A glutamate on one of the target's helices is the most distinctive residue of this site, with side chains from the antibody's heavy-chain loops gathered around its acidic tip. The target is an RNA polymerase sigma-70 region 4 domain-containing protein from Peptostreptococcaceae, possibly a single domain of it, and the binder is an antibody Fv. All structures here are computed, and every change in binding is a prediction rather than a measurement.

Target sequence: MTEEMTDIKKMEELFKKYRMLKNEIEGINISIKHIGQRGMEYSGMPQATGISDKVQKNYNELEKLKREKFDKEIEIEQVDNMLKLLTEEEYKIIKLRYFDQLEIVKVASKTNMHINTYYNKRAIIFDKIIPYAKYFKLIK

Starting heavy and light variable domains: VH: EVKLVESEGGLVQPGSSMKFSCTASGFTFSSYSMAWVRQVPGKGLEWVANIGADGGSTDYLDSLKSRFIISRDNAKNILYLQMSSLKSEDTATYYCARKGKVRPAFYWGQGTTLTVSS VL: DIVMTQSQKFMSTSVGDRVSVTCKASQNIFTDLAWYQQKPGQSPKALIYSASFRASGVPDRFTGSGSGTDFTLTINNVQSEDLAYFCQQLDDTPYTFGGGTKLEIK

Backbone model:
């Protein structure tokens, strides 16, 4: 049975995807570094049976990873543009809660607010960004 | 292009007061927190003060909060640092900086030099 | 206050080398770290924000990594400039800086 998510829950899933994309880019950067080191090893080897195939395979893998990274960076940029609608205070609330994954009590403490104030501010934040997210189809 | 231009520095005697200004352009000034950072010759960077986008929240390095006042004029796009009871240890290059929101880093002006010496 | 430590003040290197500059935070700052380059007589320039993302116009030979307390700026294909690199935490005020690392090109 498929249950329709509220707009708030859709935004929360978007923020989870955003955080995961950032983590995935870090992993891709590590892989690209590894491939660069391997390519240096190949450039020092004599031309032997199979070495030109290894060089081509290494290049193809690098290009695939660069394309994947680029696509993920574009997805992040779309969300970044949405988040520019927020004030610094509003953005800090989103960052602490959804990107740093702090419990609401700790978010409230780090921002010197009562927990009831947190929920009011979250409502204001989502009122600002949900229309943008729907217009650009970041959520359905 | 983001541009931050600090006012001219100077040579002052201990106990004097000085006010720096920083003129901002190329971004919506009233949407960003701003900061002052100083660099003592031969030493590292030291965050001095921060002011929220609307000017309502300020924060200072504890050792400076009794002598330094950060303020802003959002109509003119100017950040200020008022410094009083200046000491020789306040000798430094002072940088105006914009604090990024979504891409958090400081984005720096050219810097201006204060020399406090008898 | 969050103390940021760059344990190496100076690092000798050669043009074309790969260098790693380290930065350690006294407590968990998640990924709230920026890296700056400062050339002699110039103001700092942002290289990396959020520990691992390049600022606009920064070449891909600069990469950042790490989270929590341990962070690394990796510089591939070092150029022939005498440069300083600083980390900064942006988790909480005061927004403290590392002491800096200066590359000495031999």

Numbering is sequential along each chain and follows no antibody scheme. In the starting model, the glutamate, target Glu88, meets heavy Ser33, Lys99 and Lys101. Next to these in CDR-H3, heavy Val102 rests on target Asp80, Leu83 and Tyr91, and heavy Arg103 pairs with Asp80. The light chain reaches from target Lys22 and Ile25 to Lys95, Asp100, Leu102 and Lys110. Each mutant is compared with the parent sequence, meaning the best design up to that point.

The swap under evaluation is light arginine 54 to glutamine, and the result is predicted to be a tighter binder than the parent sequence. In CDR-L2, Arg54 holds its positive charge near that of target Lys69, whereas Gln54 makes no lasting contact in this model. The gain probably comes from removing a repulsion while keeping a polar side chain. The swap is carried forward.

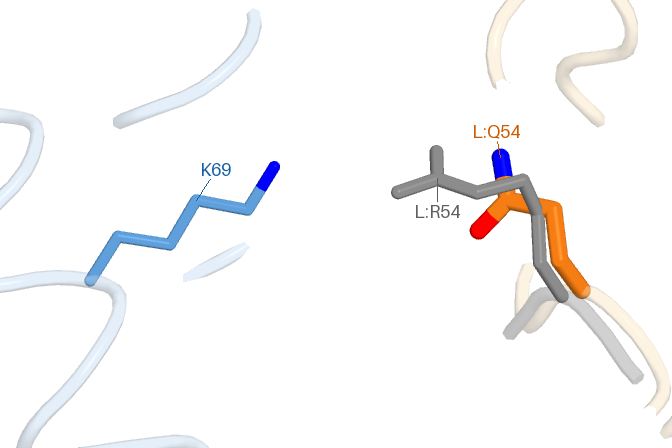
Light arginine 54 to glutamine is shown with target Lys69, with the old side chain gray, the new one orange and target residues blue, as in all close-ups. In every panel, a dashed line is a polar contact in that particular model; only those that persist from model to model count as bonds in the text.

The heavy valine 102 to arginine mutant is expected to bind far less avidly than the parent sequence. Val102 lies against target Asp80, Leu83, Lys84 and Tyr91, and with arginine the complex cannot be modelled with confidence. Although Asp80 offers an opposite charge, a long, charged side chain seems a poor substitute for a compact hydrophobic one here. Valine stays.

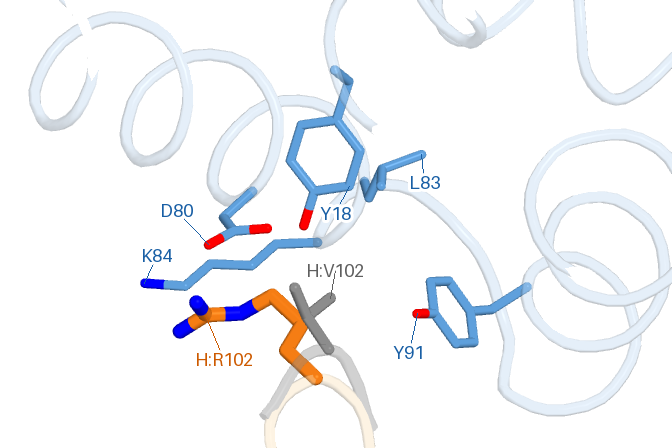
Heavy valine 102 to arginine is shown with target Tyr18, Asp80, Leu83, Lys84 and Tyr91.

If the binder is given heavy valine 102 to tryptophan, it is predicted to bind much worse. Valine's snug contacts again give way to an uncertain placement of the antibody. Tryptophan is hydrophobic, so charge alone cannot explain the losses at this position, and the indole may simply be too large. The swap is dropped.

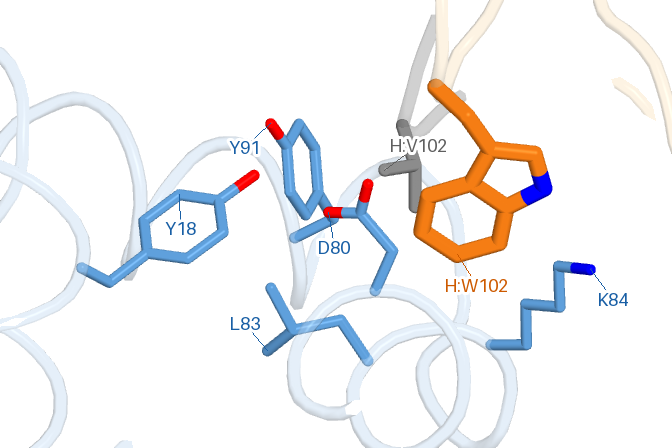
Heavy valine 102 to tryptophan is shown among target Tyr18, Asp80, Leu83, Lys84 and Tyr91.

For light aspartate 32 to arginine together with light phenylalanine 53 to glutamate, the predicted effect is strongly unfavorable. In the parent sequence, Asp32 of CDR-L1 forms a salt bridge with target Lys95 while lying near the like-charged Asp100, and Phe53 of CDR-L2 leans on target Lys22. The mutant yields no reliable arrangement. Reversing the charge beside Lys95 could be costly, as could replacing a nonpolar ring with an acid, but the two effects cannot be separated. Neither swap is kept.

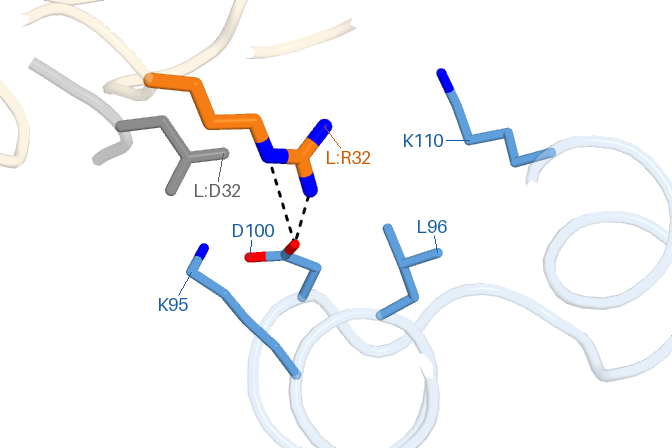
Light aspartate 32 to arginine is shown with target Lys95, Leu96, Asp100 and Lys110.

Heavy glycine 52 to asparagine and light aspartate 91 to tyrosine are evaluated together, giving a binder expected to be tighter than the parent sequence. In CDR-H2, Gly52 has no consistent contact, and Asn52 just grazes target Glu89. In CDR-L3, Asp91 by now only brushes target Lys110, whereas light Tyr91 lies against it and the neighboring light Asp92 gains a salt bridge to it. A ring along the lysine's hydrocarbon stem and an acid at its tip are a plausible fit, though neither swap can be credited alone. Both are carried forward.

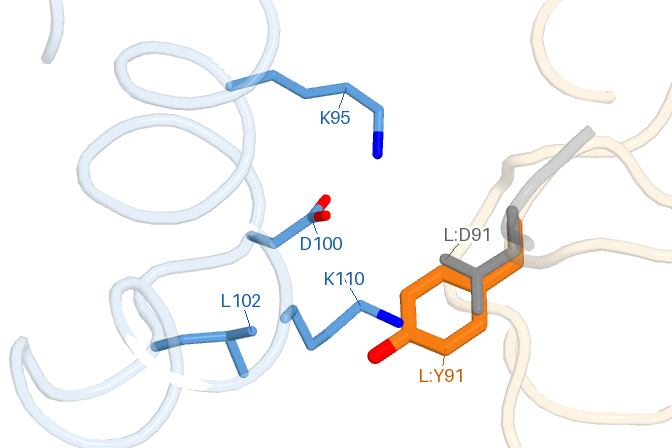
Light aspartate 91 to tyrosine is shown with target Lys95, Asp100, Leu102 and Lys110.

The light tyrosine 91 to phenylalanine mutant is expected to bind about as well as the parent sequence. Both rings rest on target Lys110, which suggests that the hydroxyl contributes little. Tyrosine is retained.

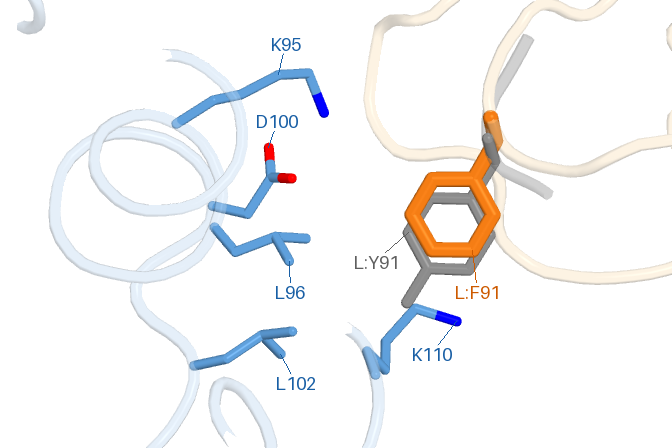
Light tyrosine 91 to phenylalanine is shown beside target Lys95, Leu96, Asp100, Leu102 and Lys110.

Given light phenylalanine 53 to methionine, the antibody is predicted to bind better. In this parent sequence Phe53 contacts target Lys22 and Ile25. Met53 keeps Ile25, gives up Lys22 and reaches Ile76, while light Thr63 in the framework comes to rest on target Asn29. A flexible nonpolar chain may settle between the isoleucines more easily than a rigid ring. Methionine joins the parent sequence.

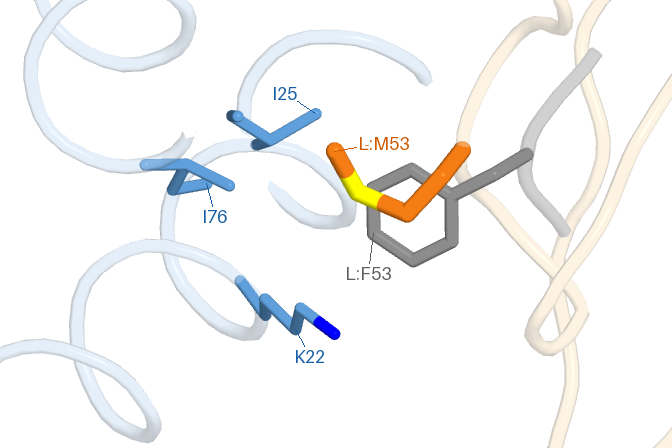
Light phenylalanine 53 to methionine is shown with target Lys22, Ile25 and Ile76.

The computed effect of heavy valine 102 to glycine is very unfavorable for binding. Glycine has no side chain to lay against target Asp80, Leu83, Lys84 and Tyr91, and no dependable model of the complex emerges. Since shrinking the residue fares as poorly as enlarging it, the site appears to need filling to a particular size. Glycine may also loosen the loop. The swap is discarded.

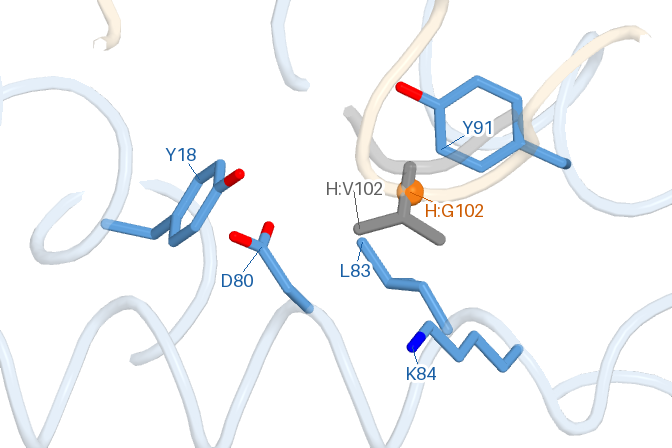
Heavy valine 102 to glycine is shown with target Tyr18, Asp80, Leu83, Lys84 and Tyr91.

With heavy aspartate 54 to histidine, the predicted result is about as tight a binder as the parent sequence. Asp54 in CDR-H2 makes no persistent contact, and His54 only skims target Glu89. Elsewhere, light Arg18 loses a hydrogen bond to the backbone of target Lys33. The position seems too peripheral for this swap to matter, and aspartate stays.

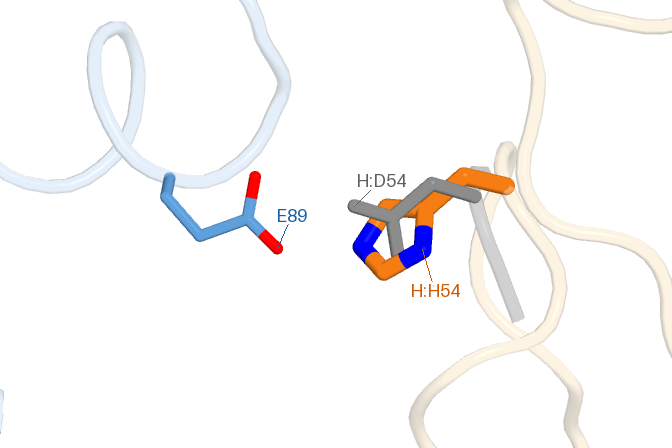
Heavy aspartate 54 to histidine is shown near target Glu89.

The heavy valine 102 to tyrosine mutant is expected to bind far less avidly than the parent sequence. Valine's contacts around target Leu83 and Tyr91 are replaced by no trustworthy binding arrangement. As with tryptophan, an aromatic ring probably exceeds the room available. The parent sequence is unchanged.

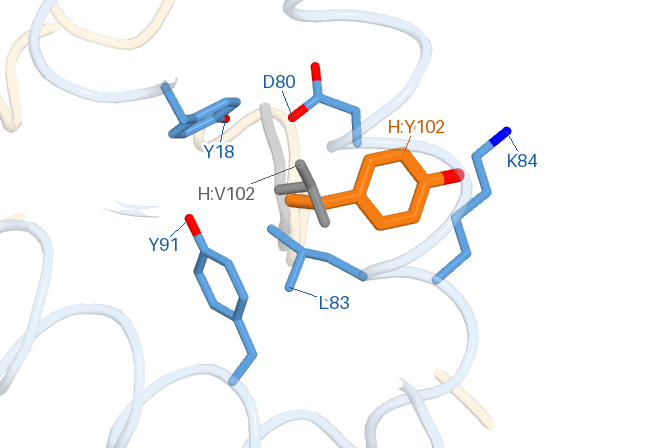
Heavy valine 102 to tyrosine is shown among target Tyr18, Asp80, Leu83, Lys84 and Tyr91.

If light serine 52 is changed to tyrosine, the antibody is predicted to bind much as before. Ser52 in CDR-L2 touches target Glu26. Tyr52 keeps that contact, adds Lys22, hydrogen bonds to Asn23 and makes a backbone hydrogen bond with Asn29, while light Arg18 loses its bond to the backbone of target Lys33. The richer local contacts bring no evident gain, and it is unclear whether the distant loss accounts for this. Serine is kept.

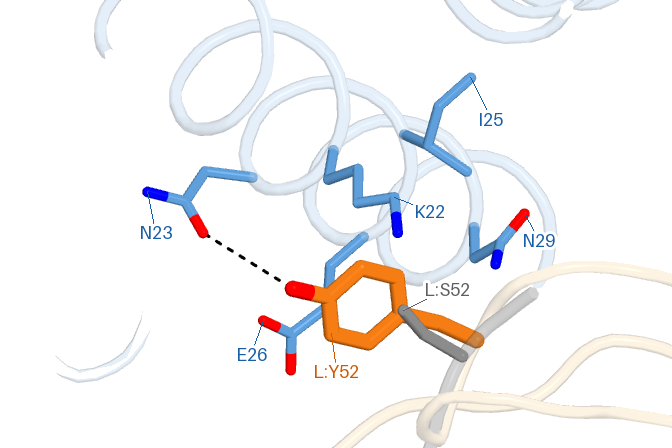
Light serine 52 to tyrosine is shown with target Lys22, Asn23, Ile25, Glu26 and Asn29.

For heavy lysine 101 to tryptophan, the modelled effect on binding is favorable. Lys101 in CDR-H3 hydrogen bonds to the backbones of target Lys84 and Leu86 and lies against Glu88 and Tyr91. Trp101 preserves the Leu86 bond and the Glu88 and Tyr91 contacts, and trades the Lys84 bond for packing against that residue. Light Met53 also picks up target Lys22. The indole probably suits this spot because it offers a broad face while still being able to donate a hydrogen bond. The swap is carried forward.

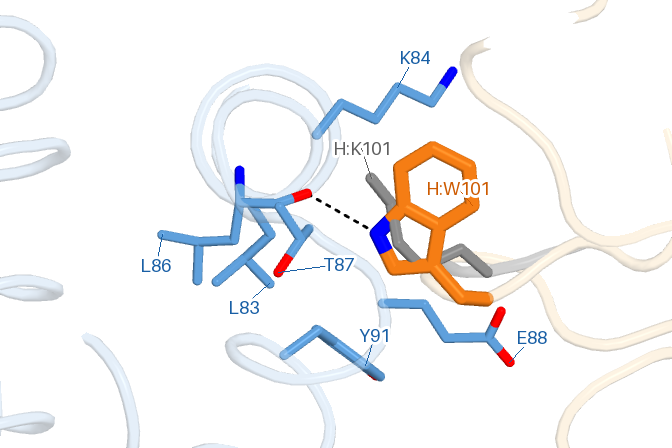
Heavy lysine 101 to tryptophan is shown with target Leu83, Lys84, Leu86, Thr87, Glu88 and Tyr91.

Light tyrosine 91 to arginine gives a binder predicted to be about as tight as the parent sequence. Here the tyrosine both rests on target Lys110 and hydrogen bonds to it. Arg91 instead forms a salt bridge with target Asp100 but brings its charge close to Lys95 and Lys110. These gains and losses may roughly cancel, so a ring is apparently not essential. Tyrosine remains.

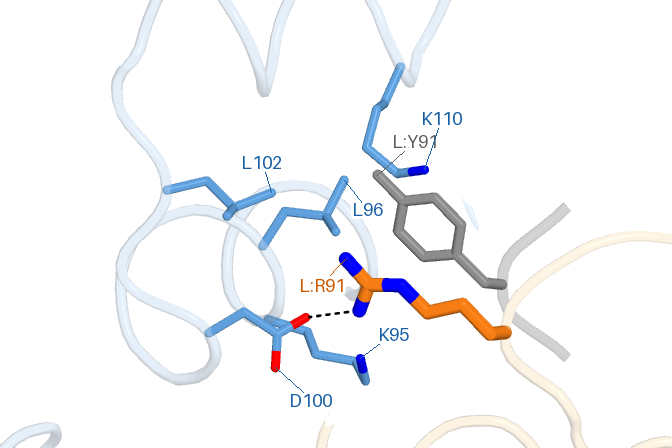
Light tyrosine 91 to arginine is shown with target Lys95, Leu96, Asp100, Leu102 and Lys110.

The heavy valine 102 to glycine mutant, now made alongside heavy Trp101, is expected to bind far less avidly than the parent sequence. Of valine's contacts with target Asp80, Leu83, Lys84 and Tyr91, only a faint touch on Tyr91 survives, and light Met53 loses target Ile76. The larger neighbor evidently does not make up for the missing side chain, and the swap is dropped.

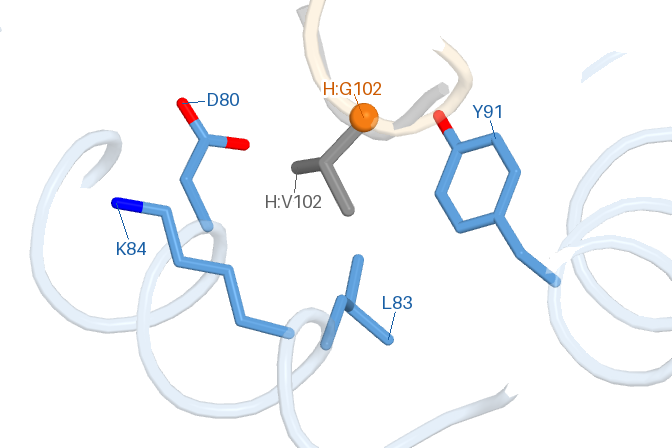
Heavy valine 102 to glycine is shown with target Asp80, Leu83, Lys84 and Tyr91.

The best design overall combines heavy Asn52 and Trp101 with light Met53, Gln54 and Tyr91. It is predicted to bind far better than the starting antibody, and its interface is modelled with confidence. In that model light Gln54 also hydrogen bonds to target Lys69.

Final sequence: VH: EVKLVESEGGLVQPGSSMKFSCTASGFTFSSYSMAWVRQVPGKGLEWVANINADGGSTDYLDSLKSRFIISRDNAKNILYLQMSSLKSEDTATYYCARKGWVRPAFYWGQGTTLTVSS VL: DIVMTQSQKFMSTSVGDRVSVTCKASQNIFTDLAWYQQKPGQSPKALIYSASMQASGVPDRFTGSGSGTDFTLTINNVQSEDLAYFCQQLYDTPYTFGGGTKLEIK

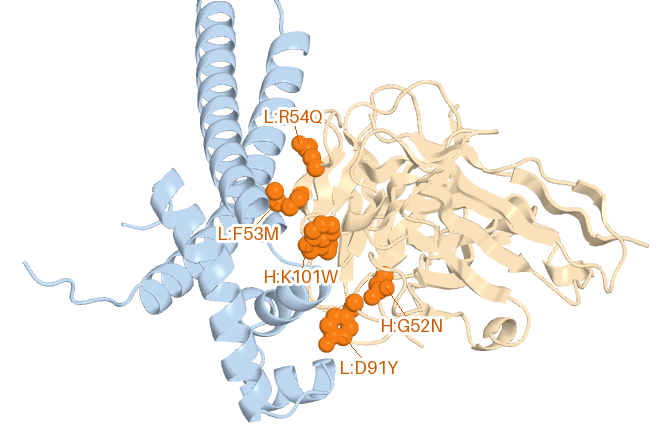
The whole final complex is shown with the target pale blue, the binder pale orange and the side chains that differ from the start as orange spheres.

The predictions favor an interface centered on CDR-H3. Heavy position 102 calls for the compact, hydrophobic valine against target Asp80, Leu83, Lys84 and Tyr91, while heavy position 101 benefits from a broad tryptophan that still bonds to the backbone of target Leu86. Around them, heavy Ser33 and Lys99 engage target Glu88, heavy Arg103 pairs with Asp80, and light Phe30 covers Asp100 and Leu102, although these binder residues are never varied.

On the light chain, the predictions favor a flexible nonpolar residue at 53 near target Ile76 and a neutral polar one at 54 beside Lys69. The acids at light 32 and 92 pair with target Lys95 and Lys110, and light 91 accepts tyrosine, phenylalanine or arginine about equally. Histidine at heavy 54 and tyrosine at light 52 offer no predicted advantage. The choices to avoid are arginine, large aromatics or glycine at heavy 102, a positive charge at light 54, and the combination of arginine at light 32 with glutamate at light 53.